# Substitutions in an antibody Fv against a Bacillota cupin

The target is a cupin from a Bacillota bacterium, possibly one domain of a larger protein.

Target sequence: MKKFPEFIRNEKNRVPDAPEGMEGFVFDGADGSQVVLWENSSGGSVGLHSHDYWEYCYVLDGVYEGIVDGKPVTLGPGDECVIPPGVPHEGKHSANYRALDIFGGQRVKR

Starting Fv: VH: EVQLVESGGGLVQPGGSLRLSCAASGLTFSSYWMRWVRQAPGKGLEWVSLISRSGSTDYADSVKGRFIISRHNSKNILYLQMNSLRAEDTAVYFCARQSQSGGLDVWGQGTAVTVSA VL: DIQLTQSPSFLSASVGDRVTITCRASQGIGIWLAWYQQKPGRAPKLLIYAASILQSGVPSRFSGSGSGTVFTLTISSLQPEDFATYYCQQHSFFRLTFGQGTKLEIK

The site is mostly β-strand, centred on the stretch from Val63 to Asp79, with Lys92, His93 and Ser94 alongside. All structures and binding outcomes here come from computation, and none has been measured.

Antibody residues carry H: or L: for the heavy or light chain, and target residues have no prefix. Numbering is sequential along each chain. Each variant is compared with the template, the best design so far, which is initially the starting Fv.

## 1. H:W33E

H:Trp33, in CDR-H1, lies against Val63, Thr74 and Gly76 and hydrogen-bonds to Asp79. Glutamate here is predicted to destabilize the complex severely, and no reliable pose emerges. It probably fails to replace the broad indole surface, while putting a negative charge where Asp79 had a hydrogen-bond donor.

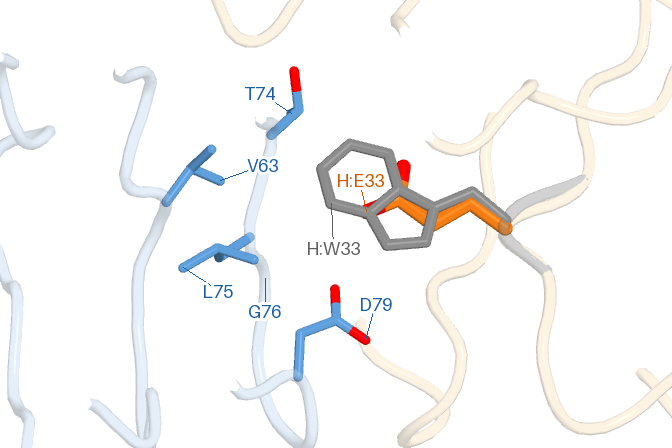
H:W33E laid onto the template's pose near Val63, Thr74, Gly76 and Asp79, with the old side chain gray, the new one orange and target residues blue. These views use one predicted model apiece and draw its polar contacts as dashes; the text goes by what most predictions agree on, which may be fewer bonds.

## 2. L:A50F

The methyl group of L:Ala50, in CDR-L2, rests against Pro72. With phenylalanine, the predicted effect is strongly negative. The model cannot place the variant with confidence, but a likely explanation is that Pro72 sits too close to admit a ring.

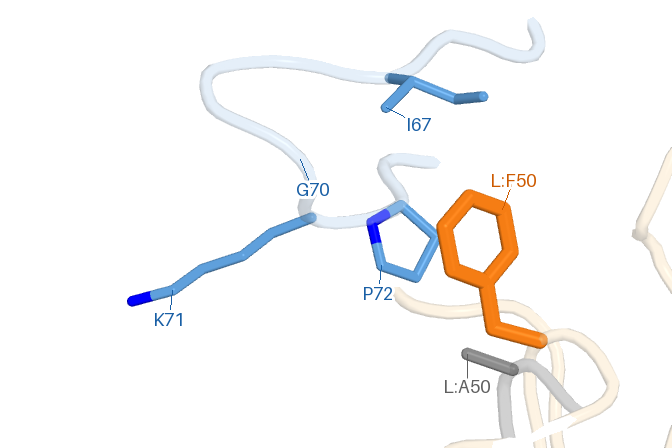
L:A50F with Ile67, Gly70, Lys71 and Pro72.

## 3. L:F94L

L:Phe94, in CDR-L3, makes a nonpolar contact with Val63. Leucine is expected to reduce affinity sharply, and its contacts are uncertain. Since it is also hydrophobic, the ring's shape or reach may matter, either for meeting Val63 or for supporting the loop.

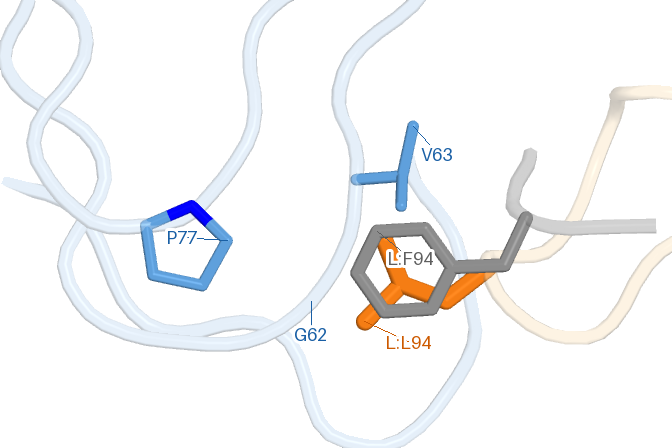
L:F94L beside Gly62, Val63 and Pro77.

## 4. L:F93Y

L:Phe93, also in CDR-L3, touches Val63, Glu65, Lys92, His93 and Ser94, and makes a backbone hydrogen bond with Glu65. Adding a hydroxyl is predicted to weaken binding greatly, leaving no dependable pose. A ring this closely surrounded may have neither room nor a hydrogen-bond partner for an oxygen at its tip.

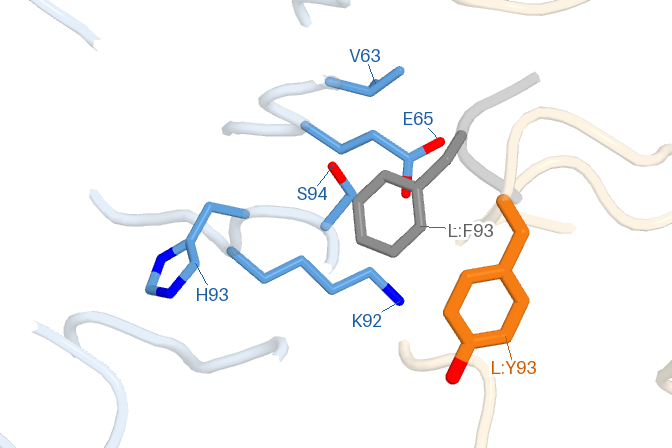
L:F93Y among Val63, Glu65, Lys92, His93 and Ser94.

## 5. L:I31Y

In CDR-L1, L:Ile31 meets Ile67, one aliphatic side chain against another. The modelled interface deteriorates badly with tyrosine. Where the new ring would settle is unclear, though it may be too long and rigid for this small hydrophobic contact.

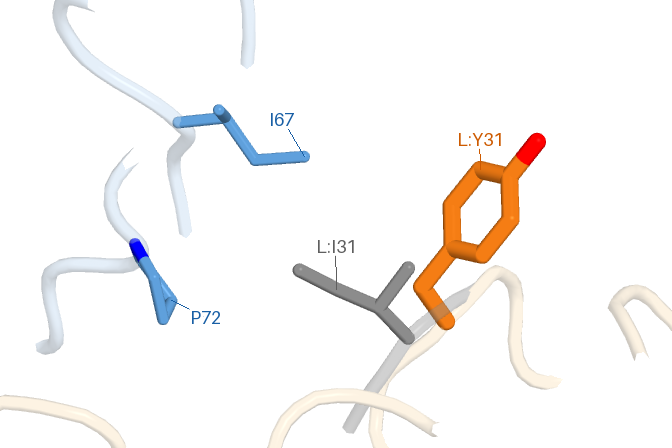
L:I31Y near Ile67 and Pro72.

## 6. H:S56G

H:Ser56, in CDR-H2, only grazes Pro77. Removing its side chain has a large negative predicted effect, and the binding pose becomes uncertain. So faint a contact does not explain the loss. One possibility is that glycine loosens a loop whose other residues hold Pro77 and Asp79.

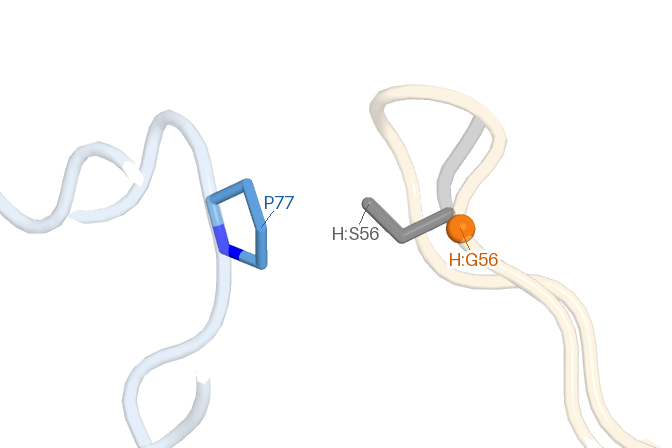
H:S56G next to Pro77.

## 7. L:W32Y

L:Trp32, in CDR-L1, spreads across Glu65, Gly66 and Pro72. Tyrosine is expected to reduce affinity, clearly though less drastically than the preceding substitutions. Its placement is unresolved. Glycine leaves the target's backbone exposed to a flat ring, and tyrosine plausibly covers only part of what the indole does.

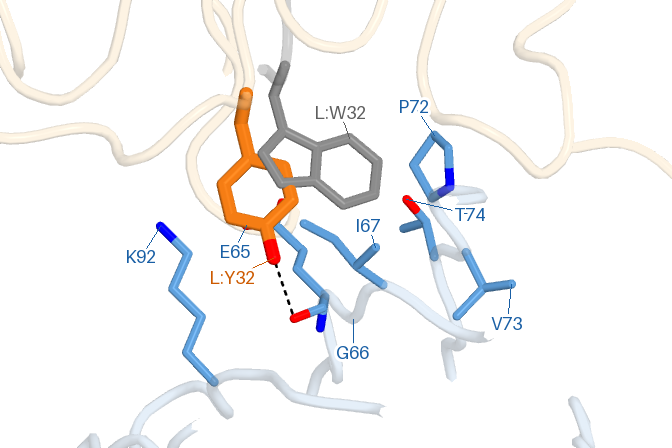
L:W32Y with nearby target residues, including Glu65, Gly66 and Pro72.

## 8. H:R53H

H:Arg53, in CDR-H2, lies against Asp79 and forms a salt bridge with it. Histidine is predicted to destabilize the complex markedly, and yields no trustworthy pose. Being shorter and mostly uncharged at neutral pH, it is unlikely to sustain the ion pair.

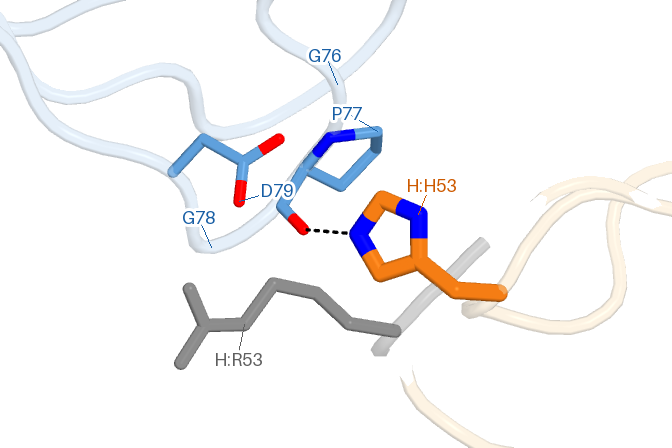
H:R53H near Gly76, Pro77, Gly78 and Asp79.

## 9. L:S92R

L:Ser92, in CDR-L3, has only marginal contact with Glu65. For arginine, the predicted effect is strongly negative. No convincing pose shows it pairing with the glutamate, despite the opposite charges. Its bulk may instead disturb the neighbouring contacts of L:His91 and L:Phe93.

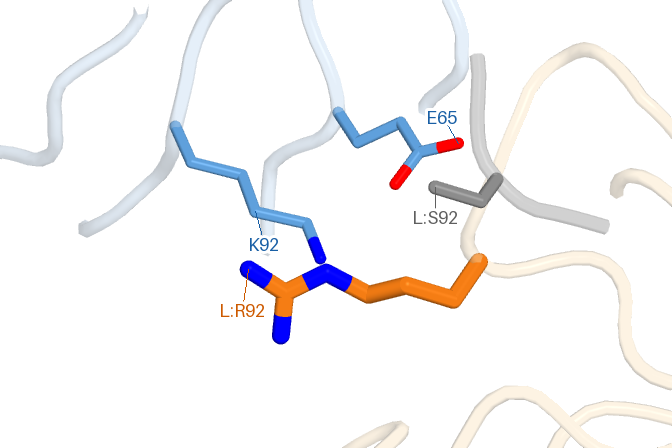
L:S92R laid onto the template's pose, with Glu65 and Lys92.

## 10. H:R53Y

This variant puts tyrosine in place of the arginine that pairs with Asp79. Binding is predicted to weaken substantially, with no clear geometry for the complex. Tyrosine can donate a hydrogen bond but has no positive charge, so, as with histidine, loss of the salt bridge is the likely cause.

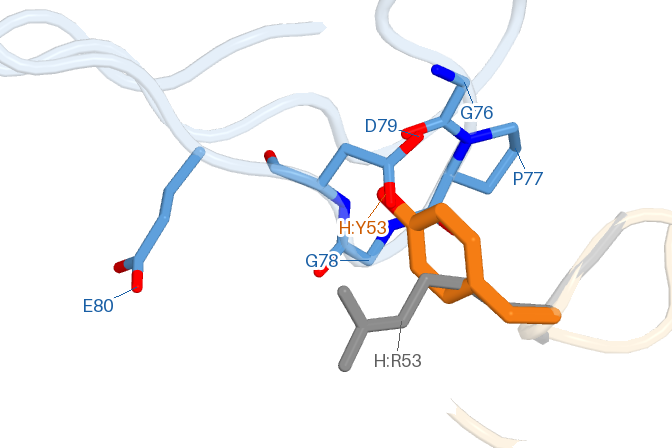
H:R53Y laid onto the template's pose, beside the stretch from Gly76 to Glu80.

## 11. L:S92Y

Here tyrosine replaces the serine that brushes Glu65. The modelled interface deteriorates sharply, and the ring's contacts cannot be assigned. Arginine and tyrosine differ in charge but are both large, which suggests that space is limited at this position.

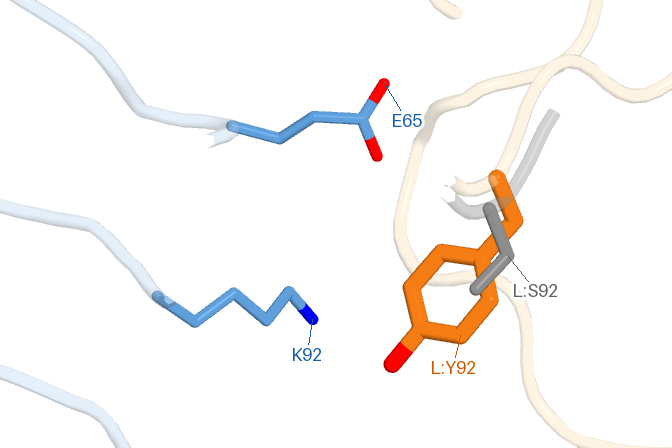
L:S92Y with Glu65 and Lys92.

## 12. L:W32K

Lysine takes the place of the indole covering Glu65, Gly66 and Pro72. A steep drop in affinity is expected, and the pose is again unreliable. Lysine could in principle pair with Glu65, yet it fares worse than tyrosine. This fits a preference for flat aromatic surface over complementary charge.

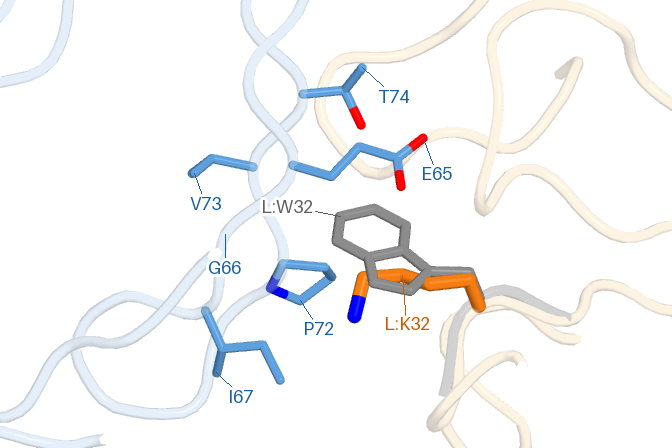
L:W32K laid onto the template's pose, with target residues including Glu65, Gly66 and Pro72.

## 13. L:A50I

Isoleucine replaces the alanine that meets Pro72. It is predicted to destabilize the complex heavily, with no well-defined pose. Both an aromatic and a branched aliphatic side chain now fare poorly here, pointing to a gap that suits something as small as a methyl group.

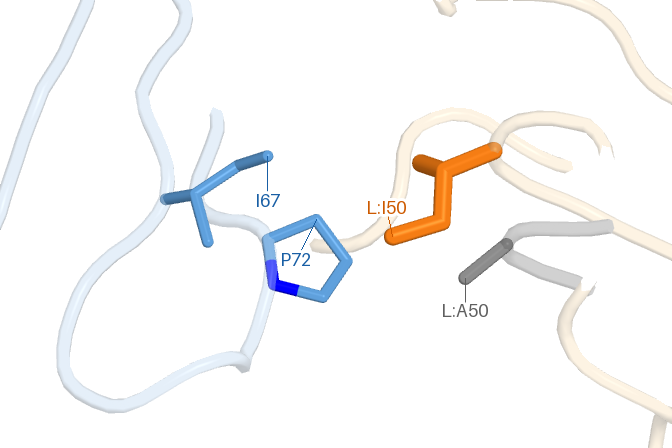
L:A50I beside Ile67 and Pro72.

## 14. H:S52Y

H:Ser52, in CDR-H2, makes only glancing contact with Pro77. Tyrosine is predicted to strengthen binding greatly, and this variant becomes the template.

The new ring lies against Val63, Gly76 and Pro77. H:Trp33 gains a contact with Leu75, and H:Ser54 forms a backbone-to-backbone hydrogen bond with Pro77, while L:Ile31 loses its contact with Ile67. The tyrosine probably fills space that serine left open, covering a largely nonpolar patch and seating the neighbouring heavy-chain residues more closely.

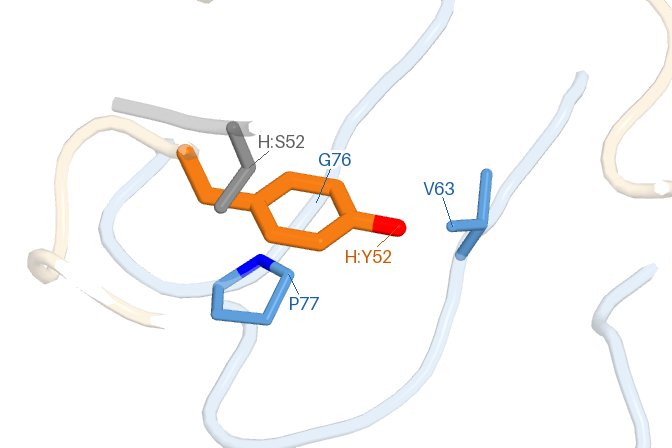
H:S52Y with Val63, Gly76 and Pro77.

## 15. L:S92D

On the template carrying H:S52Y, aspartate replaces the serine at the edge of Glu65. The substitution is expected to enhance affinity, by a clear but smaller margin than H:S52Y, and is carried forward.

L:Asp92 still only skims Glu65, and H:Arg53 loses its packing against Asp79 while keeping the salt bridge. These contacts do not explain the gain, especially with two acids close together. Aspartate's compact size may avoid the crowding suspected for arginine and tyrosine, and its charge might suit the target's nearby Lys92, but no such pairing is seen.

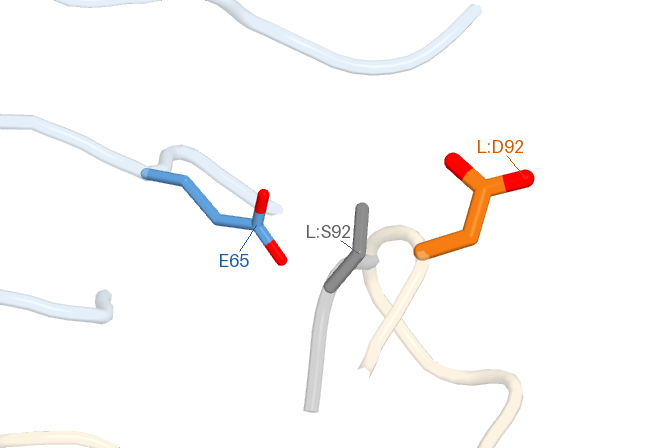
L:S92D next to Glu65.

## The resulting design

The best design overall is H:S52Y/L:S92D. It is predicted to bind far more strongly than the starting Fv, and its interface is modelled with confidence.

Final sequence: VH: EVQLVESGGGLVQPGGSLRLSCAASGLTFSSYWMRWVRQAPGKGLEWVSLIYRSGSTDYADSVKGRFIISRHNSKNILYLQMNSLRAEDTAVYFCARQSQSGGLDVWGQGTAVTVSA VL: DIQLTQSPSFLSASVGDRVTITCRASQGIGIWLAWYQQKPGRAPKLLIYAASILQSGVPSRFSGSGSGTVFTLTISSLQPEDFATYYCQQHDFFRLTFGQGTKLEIK

In this model, L:Ile31 is back against Ile67, and L:Tyr49 and L:Ile53 join L:Ala50 around Pro72. L:His91 hydrogen-bonds to Glu65, whereas its partner at the start is Thr74. L:Phe94 no longer makes a clear contact with Val63.

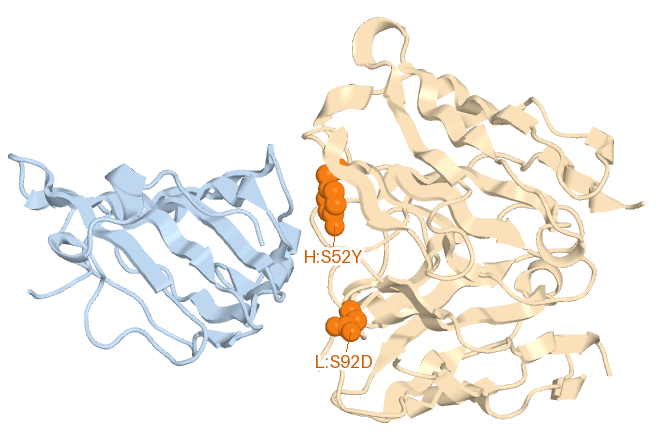
The whole final complex, with the target pale blue, the binder pale orange and the side chains that differ from the start as orange spheres.

## What this target wants from a binder

The predictions favor aromatic rings over the site's valine, glycines and prolines. H:Trp33 and H:Tyr52 cover the Val63 and Gly76 patch, L:Trp32 covers Glu65, Gly66 and Pro72, and L:Phe93 spans Val63, Glu65 and Lys92 through Ser94. Ring type matters, since tyrosine is favored over serine at H:52 but disfavored at L:32 and L:93.

Asp79 appears to want the positive charge of H:Arg53 and the hydrogen bond from H:Trp33. H:Ser54 and H:Gln100 add backbone hydrogen bonds with Pro77 and Thr74, although neither was varied.

Elsewhere, the predictions favor alanine at L:50, aspartate at L:92, and keeping L:Ile31, L:Phe94 and H:Ser56. They argue against bulk at L:50 or L:92, glycine at H:56, and trading either tryptophan for a charged residue. A weak starting contact is no guide to free space, as tyrosine has opposite predicted effects at H:52 and L:92.